Binding ribosomal protein uS10 with an antibody Fv

The surface covered by this antibody is mostly loop and strand, with a little helix at one side, and it mixes basic side chains with small nonpolar patches. It belongs to uS10, a protein of the small ribosomal subunit, here from the TACK group of archaea. Every structure and outcome below is computed by a prediction model, and none has been tested experimentally.

Target sequence: MTEILRIELVSVNPESLEKVSRMFKEIADKMGVRVKGPIPLPTKRLRVTALRNPSGEGTNRYDKYELRIHKRIIDIPNPDERYIRSIMGITLPDDVKISIVLM

Starting antibody: VH: QVQLQQSGTELKKPGASVKISCKATGYTFTEYEMEWIKQRPGHGLEWIGEILPYDGDTNYNENFKGKATFTANTSSNTVYMQLSSLTSEDSAVYYCARDDVEIGFDYWGQGTLVTVSA VL: DIVMTQSQKFMSTSVGDRVSVTCKASQNIKGFLAWYQEKPGQSPKTLIYSATKRFSGVPDRFTGSASGTDFTLTITNVQSEDLAEYFCQQYSNYPDTFGGGTKLEIK

Computed backbone of the complex, before any changes:
């Protein structure tokens, strides 16, 4: 039965995602590991409306804030233990979250 | 429906170059690697390499490094393969195919015949 | 590189028969094996992926099986339209590699 390891990278900073994606692909190239992606997933947008002036006279005014959450996936068919160990040793930027799913 | 439409037959002289196109429709072009495969009578099928249109990243079979070059145009959903310094050994049918990580080459183009003769 | 070997280059069978095409990998490919059918004058079509799974639209009479590094495409109730060349391919490791092909003739 074939196993595919999906690495999901999540960040508010798309430059950090591209940097980490490139590192993962460069390690794969050095080891001859088959890697597919990175593939961008739809950007999640979180919006918050906050009262600008909480008290006082007159009409209330609001500020709108938007947080953009970017996501990339990298698929590794036939997961190589050496590759997994190598990427676990990488220090990720604080703004990049990684999750790994076995498919 | 996924379709891969390749450019037509090419007749070339030794030493020339050729550029073959593969236009993709029916799916999100940037989300799948595109593969190139060479078929010669008596030599079977040979993987040339792949390109990911999202970022233009390529992987080449060592046997084709310096021979084949891939590019992609995301505005036209088209990938290209250029073959340089043609010899009679380059006479073949060339296929593009879409790669799916689970299925492998799930959809193939119709093939492009390249004939190299003096 | 992983070598894929199809030891039978030609096979002959009759309509209604069962035939098996074999393919051997030079190392463990963990089931990342596809079978393709190439009919005369047509491009290859995917039959089987992941060694045992049928691609969309492929008839039930095509089945894939695996034992270690030995892979088999079995065609039951062979039909005249099954006249084709059959290739295996591994997609476990770069470079992707193909078997040499098996031409199936229908009497």
């Amino acid at each position: 039965m074939t196993e595919i390891l999906r690495i999901e990278l999540v960040s508010v900073n798309p430059e950090s995602l591209e940097k980490v994606s490139r590192m993962f692909k460069e390690i794969a190239d050095k080891m001859g590991v088959r890697v597919k992606g990175p593939i961008p997933l739809p950007t999640k947008r979180l919006r918050v409306t906050a009262l600008r002036n909480p008290s006082g006279e007159g009409t209330n005014r609001y500020d709108k804030y938007e947080l953009r959450i970017h996501k990339r996936i990298i698929d590794i068919p036939n997961p190589d233990e050496r590759y997994i160990r190598s990427i676990m040793g990488i220090t990720l930027p604080d703004d990049v979250k990684i999750s790994i799913v076995l498919m | 429906q996924v379709q891969l439409q390749q450019s037509g037959t090419e007749l070339k002289k030794p030493g020339a170059s050729v550029k073959i196109s593969c236009k993709a429709t029916g799916y999100t072009f940037t989300e799948y690697e595109m593969e190139w495969i060479k078929q010669r009578p008596g030599h079977g099928l040979e993987w040339i390499g792949e390109i990911l249109p999202y970022d233009g990243d390529t992987n080449y079979n060592e046997n084709f490094k310096g021979k084949a070059t891939f590019t992609a145009n995301t505005s036209s959903n088209t990938v290209y393969m250029q073959l340089s310094s043609l010899t009679s050994e380059d006479s073949a049918v060339y296929y593009c195919a879409r790669d799916d990580v689970e299925i492998g080459f799930d959809y193939w183009g119709q093939g492009t015949l390249v004939t190299v003769s003096a | 590189d992983i070598v894929m070997t199809q030891s039978q280059k030609f096979m002959s069978t009759s309509v209604g028969d069962r035939v098996s095409v074999t393919c051997k990998a030079s190392q463990n490919i963990k089931g990342f094996l596809a079978w393709y059918q190439e009919k005369p004058g047509q491009s290859p079509k995917t039959l089987i992926y992941s060694a045992t799974k049928r691609f969309s639209g492929v008839p039930d009479r095509f089945t894939g099986s695996a034992s270690g590094t030995d892979f088999t495409l079995t065609i039951t109730n062979v039909q005249s339209e099954d006249l084709a060349e059959y290739f295996c391919q591994q997609y476990s490791n770069y470079p992707d590699t193909f078997g040499g092909g098996t031409k199936l003739e229908i009497k």

Numbering is sequential along each chain, with no antibody-specific scheme. At the start, the heavy chain lies over the target's K36 to P40 loop and reaches K25 in the helix, while the light chain covers target T2, R34 and N78. Each round is compared with the current lead, initially the starting antibody.

Round 1. The light-chain mutation D to W at position 96 gives a large predicted loss. This CDR-L3 aspartate forms a salt bridge with target R34, whereas the tryptophan variant cannot be placed on the target with confidence. Removing the charge and adding a bulky ring could each contribute.

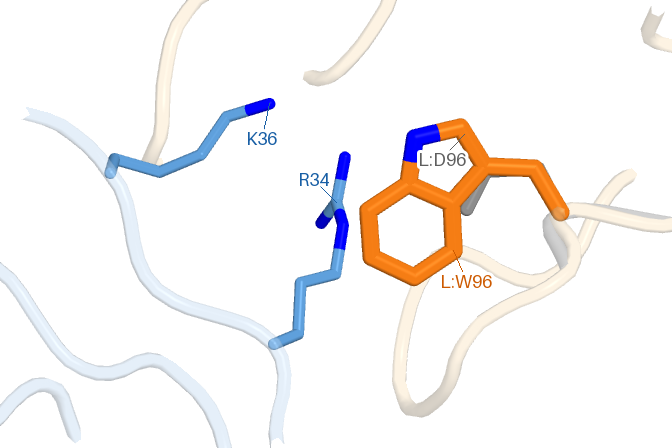
Light-chain D to W at position 96, overlaid on the earlier pose near target R34 and K36, with the old side chain gray, the new one orange and the target blue. The close-ups each come from a single predicted structure, whose polar contacts are dashed; only those that persist from model to model count as bonds in the text.

Round 2. Changing light-chain F to H at position 32 brings a large predicted loss. The phenylalanine, in CDR-L1, rests against target T2, I4, P77 and N78; with histidine, no reliable binding arrangement emerges. A smaller, more polar ring probably suits this partly nonpolar patch less well.

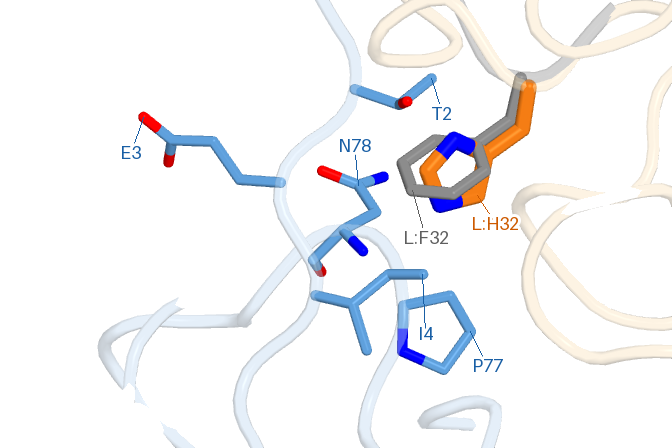
Light-chain F to H at position 32, overlaid on the earlier pose near target T2, I4, P77 and N78.

Round 3. For heavy-chain V to I at position 101, the result is a large predicted loss. This CDR-H3 valine nestles among target I4, K36, D75 and P77, and the variant's placement is uncertain. Isoleucine adds only one carbon, which suggests a closely fitted site.

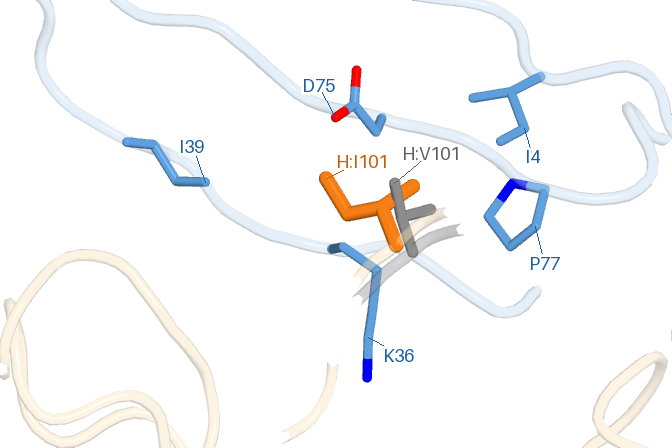
Heavy-chain V to I at position 101, overlaid on the earlier pose near target I4, K36, D75 and P77.

Round 4. Heavy-chain F to I at position 29 produces a large predicted gain and becomes the current lead. Neither side chain at this CDR-H1 position makes lasting contact with the target. Elsewhere, heavy-chain Y54 gains packing against target P38 and R72, while heavy-chain E31 loses target I39. Position 29 usually points into the antibody, so the mutation may reshape nearby loops, but its own contacts offer no explanation.

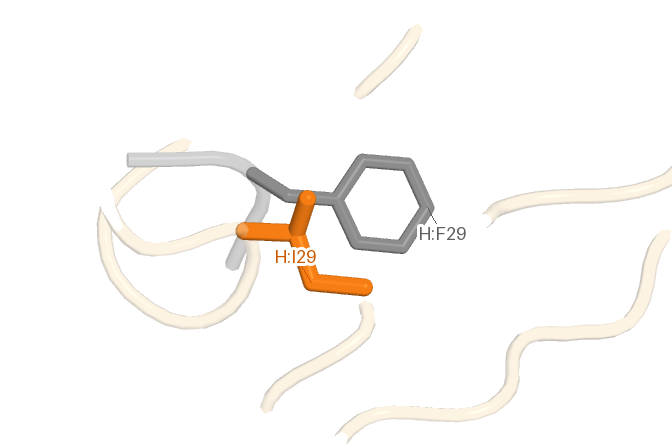
Heavy-chain F to I at position 29, with no target residue near enough to draw.

Round 5. Heavy-chain L to I at position 52, heavy-chain Y to H at position 54 and light-chain G to M at position 31 together cause a large predicted loss. In the lead's CDR-H2, L52 covers target G37 and P38, and Y54 lies against P38 and P40 while hydrogen bonding to target E18 and R72. Light-chain G31 only grazes target T2. The variant has no dependable placement, and no single mutation can be blamed.

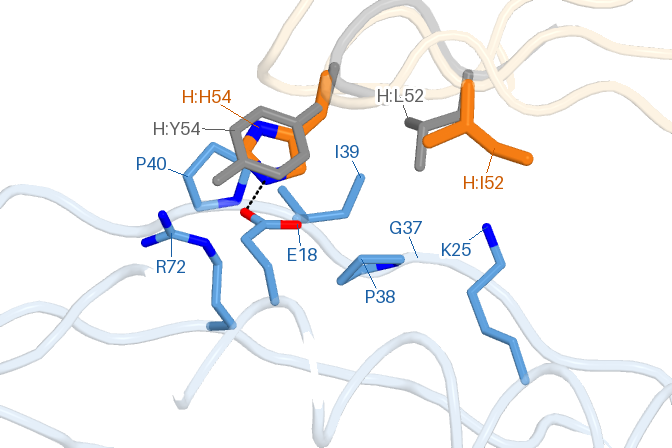
Heavy-chain L to I at position 52 and Y to H at position 54, near target E18, G37, P38, P40 and R72.

Round 6. Heavy-chain L to D at position 52, made alone, is a large predicted loss. The leucine's packing against target G37 and P38 gives way to an uncertain complex. Glycine and proline offer no charged partner, so burying a carboxylate against them is probably costly.

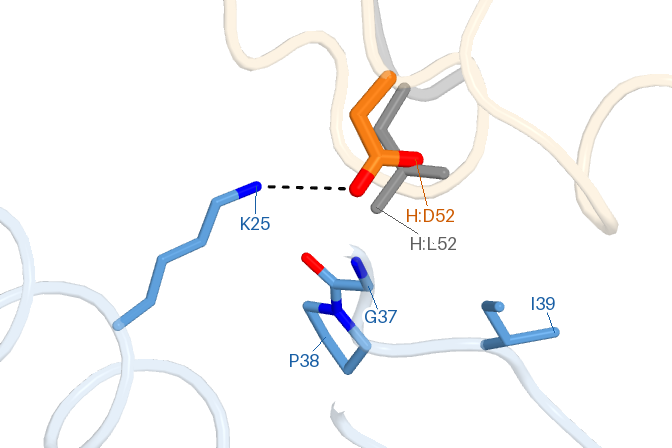
Heavy-chain L to D at position 52, near target K25, G37, P38 and I39.

Round 7. Combining heavy-chain D to E at position 57 with light-chain Y to P at position 91 and Y to V at position 94 yields a large predicted loss. Heavy-chain D57 forms a salt bridge with target K25, which the longer glutamate hardly reaches. Light-chain P91 adds a backbone hydrogen bond to target R34, and V94 lies against that arginine as the tyrosine does. Heavy-chain E33 and E50 gain salt bridges to target K36 and R34, respectively. The lost K25 pairing may matter, but the effects cannot be separated.

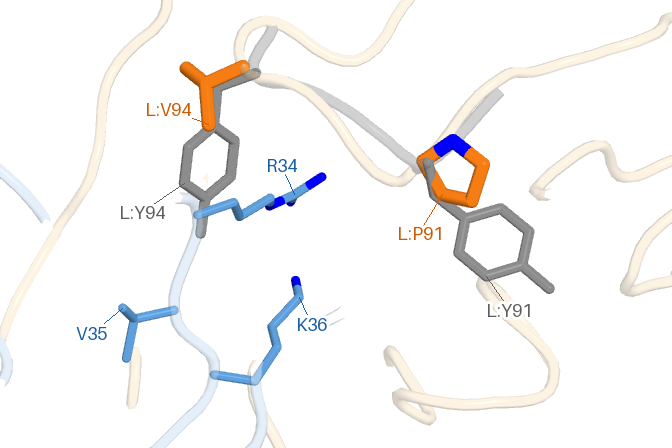
Light-chain Y to P at position 91 and Y to V at position 94, near target R34, V35 and K36.

Round 8. With heavy-chain E to Y at position 33, there is a predicted loss. Like the CDR-H1 glutamate, tyrosine presses against target K36 and hydrogen bonds to the G37 backbone. However, heavy-chain L52 trades target P38 for I39, and Y54 loses packing with target P38 and R72, although light-chain N93 gains a backbone hydrogen bond to target R34. The ring may displace CDR-H2, and it removes a negative charge beside the lysine.

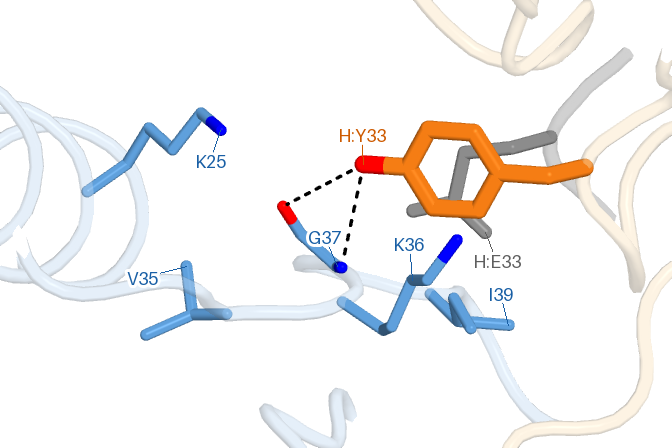
Heavy-chain E to Y at position 33, near target K36, G37 and I39.

Round 9. Light-chain N to Y at position 93 gives a predicted gain and is carried forward. The CDR-L3 asparagine only brushes target R34, while tyrosine hydrogen bonds to target N78. Its longer reach seems to put an underused position to work.

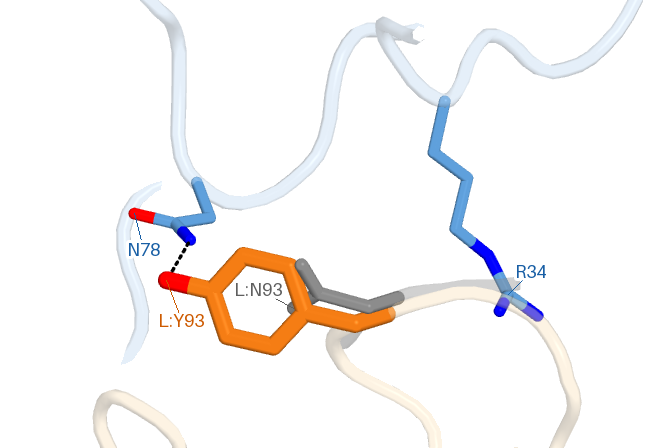
Light-chain N to Y at position 93, near target R34 and N78.

Round 10. Heavy-chain E to D at position 50, heavy-chain D to T at position 99 and light-chain F to V at position 32 add up to a large predicted loss. In the lead, both acidic residues pair with target K36, and the phenylalanine covers the patch around target I4 and P77. No convincing complex is found for the variant. The shortened acid, the missing charge and the missing ring are all possible causes.

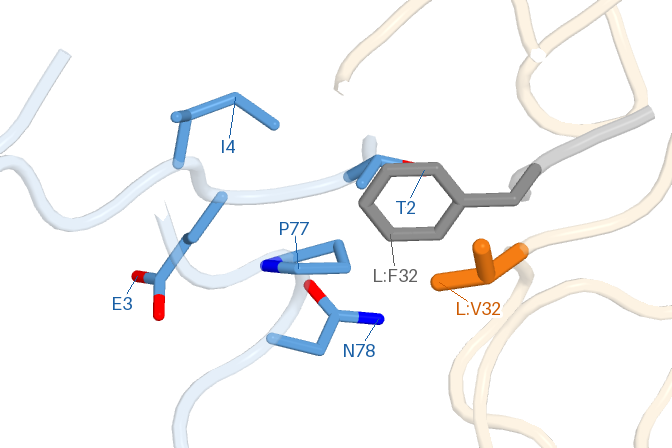
Light-chain F to V at position 32, near target T2, I4, P77 and N78.

Round 11. On its own, heavy-chain D to Y at position 99 leads to a predicted loss. The CDR-H3 aspartate's salt bridge to target K36 is replaced by packing against R34 and K36. Heavy-chain E35 and E50 also switch their salt bridges from K36 to R34, and heavy-chain Y54 loses target P38. Although heavy-chain E31 gains a backbone hydrogen bond to K36, the lysine loses its acidic surroundings, a likely reason for the result.

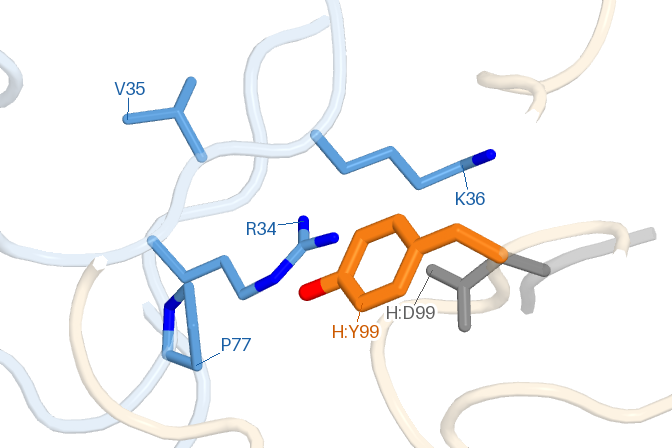
Heavy-chain D to Y at position 99, near target R34, V35, K36 and P77.

Round 12. The heavy-chain mutations Y to N at position 32, E to D at position 33 and Y to F at position 54 deliver a predicted gain, and all enter the current lead. Position 32 stays marginally in touch with target I39. D33 forms a salt bridge with target K36, replacing the glutamate's packing there and its hydrogen bond to the G37 backbone. Lacking a hydroxyl, F54 gives up hydrogen bonds to target E18 and R72 but still lies against P38, P40 and R72. Light-chain S50 gains packing with target T2. The new salt bridge is a plausible contributor, though credit belongs to the whole set.

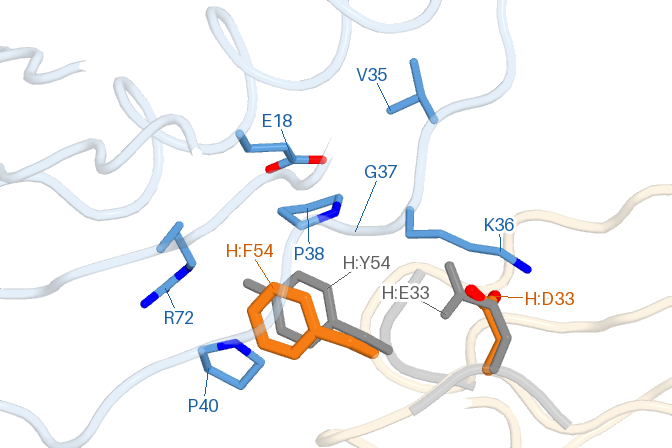
Heavy-chain E to D at position 33 and Y to F at position 54, near target E18, K36, P38, P40 and R72.

Round 13. Heavy-chain F to L at position 54 results in a large predicted loss. Leucine keeps target P38 and P40 but loses R72, and light-chain S50 no longer packs against target T2. A broad ring, able to span the prolines and the arginine, appears to offer more than nonpolar character alone.

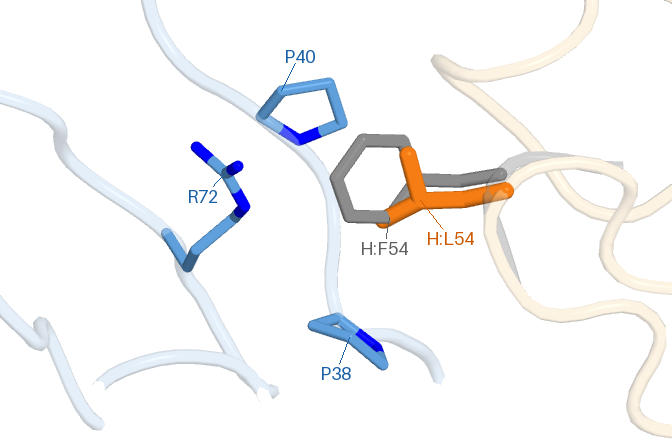
Heavy-chain F to L at position 54, near target P38, P40 and R72.

Round 14. Putting in heavy-chain V to K at position 101 gives a large predicted loss. The valine's fit among target I4, K36, D75 and P77 is replaced by an unresolved placement. Lysine could in principle pair with D75, but it is probably too long for the site and brings positive charge close to K36.

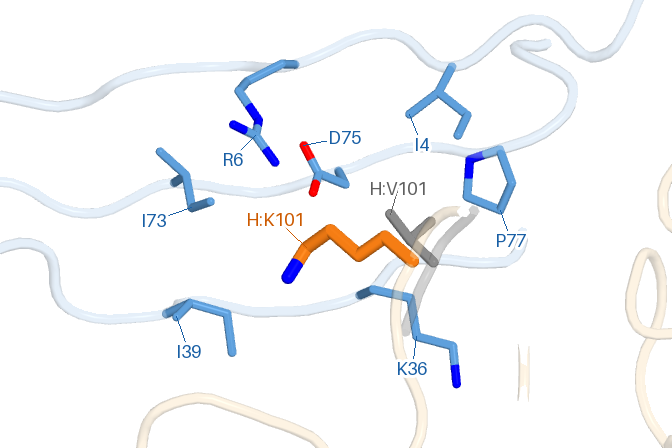
Heavy-chain V to K at position 101, overlaid on the earlier pose near target I4, R6, K36, D75 and P77.

Round 15. Heavy-chain V to N at position 101 also brings a large predicted loss. Asparagine stays against target K36 and D75 and hydrogen bonds to D75, but loses I4 and P77. Heavy-chain E102 also leaves target I4, and light-chain S50 loses its T2 packing. Taken with isoleucine and lysine, this suggests that the site needs both small size and nonpolar character.

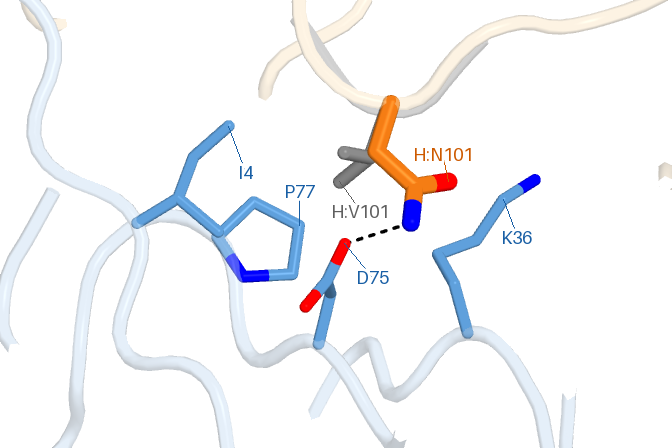
Heavy-chain V to N at position 101, near target I4, K36, D75 and P77.

Round 16. Heavy-chain T to R at position 30 makes essentially no predicted difference and is not kept. The CDR-H1 threonine skims target I39 and P40, whereas arginine settles against P40. Light-chain S50 loses its packing with target T2. Extra contact at this edge appears to add little.

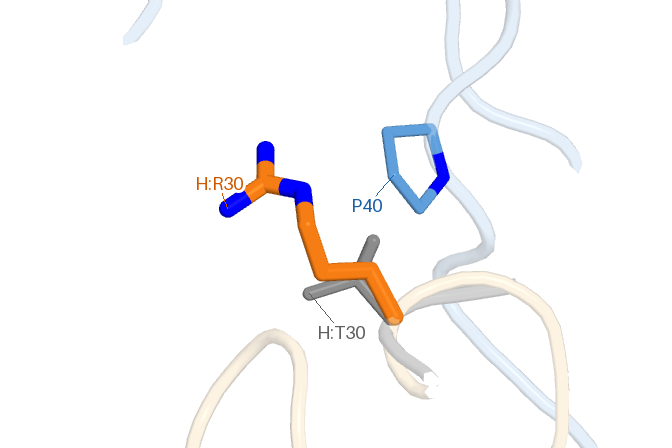
Heavy-chain T to R at position 30, near target P40.

Round 17. Light-chain F to H at position 32, now made in the current lead, is again a large predicted loss. This time histidine sits against target T2 and P77 and hydrogen bonds to the P77 backbone, but lacks the phenylalanine's packing with I4 and N78. Light-chain S50 loses its hydrogen bond and packing with target T2, while light-chain Y91 gains a backbone hydrogen bond to target R34. The new polar contacts apparently cannot replace the lost coverage.

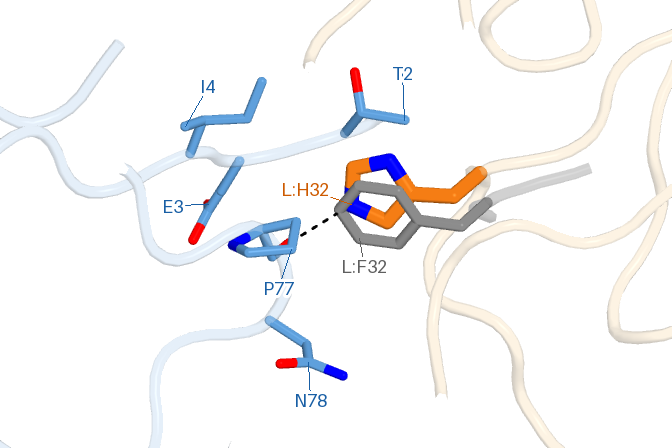
Light-chain F to H at position 32, near target T2, I4, P77 and N78.

The best design is the lead from round 12, a large predicted gain over the start, with a confidently modelled interface. It carries heavy-chain I29, N32, D33 and F54, and light-chain Y93.

Final antibody: VH: QVQLQQSGTELKKPGASVKISCKATGYTITENDMEWIKQRPGHGLEWIGEILPFDGDTNYNENFKGKATFTANTSSNTVYMQLSSLTSEDSAVYYCARDDVEIGFDYWGQGTLVTVSA VL: DIVMTQSQKFMSTSVGDRVSVTCKASQNIKGFLAWYQEKPGQSPKTLIYSATKRFSGVPDRFTGSASGTDFTLTITNVQSEDLAEYFCQQYSYYPDTFGGGTKLEIK

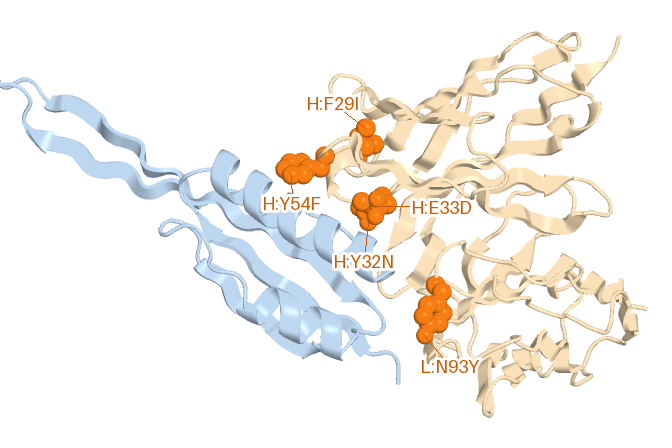
The final complex, with the target pale blue, the antibody pale orange and side chains that differ from the start as orange spheres.

For this target, the predictions favor acidic partners for the basic residues: heavy-chain D33, E35, E50 and D99 around target K36, heavy-chain D55 and D57 at target K25, and light-chain D96 at target R34. Not all of these are tested individually.

They also favor closely fitting nonpolar side chains: leucine at heavy-chain 52 over target G37 and P38, a broad aromatic ring at heavy-chain 54 across target P38, P40 and R72, valine at heavy-chain 101 between target I4 and P77, and phenylalanine at light-chain 32 on the adjoining patch. Light-chain Y93 adds a hydrogen bond to target N78, and heavy-chain I29 seems to help indirectly. The changes to avoid, by these predictions, are replacing the acids near target R34 and K36 with bulky rings, enlarging heavy-chain 101, and trading nonpolar packing for polar or charged groups, even when a new hydrogen bond forms.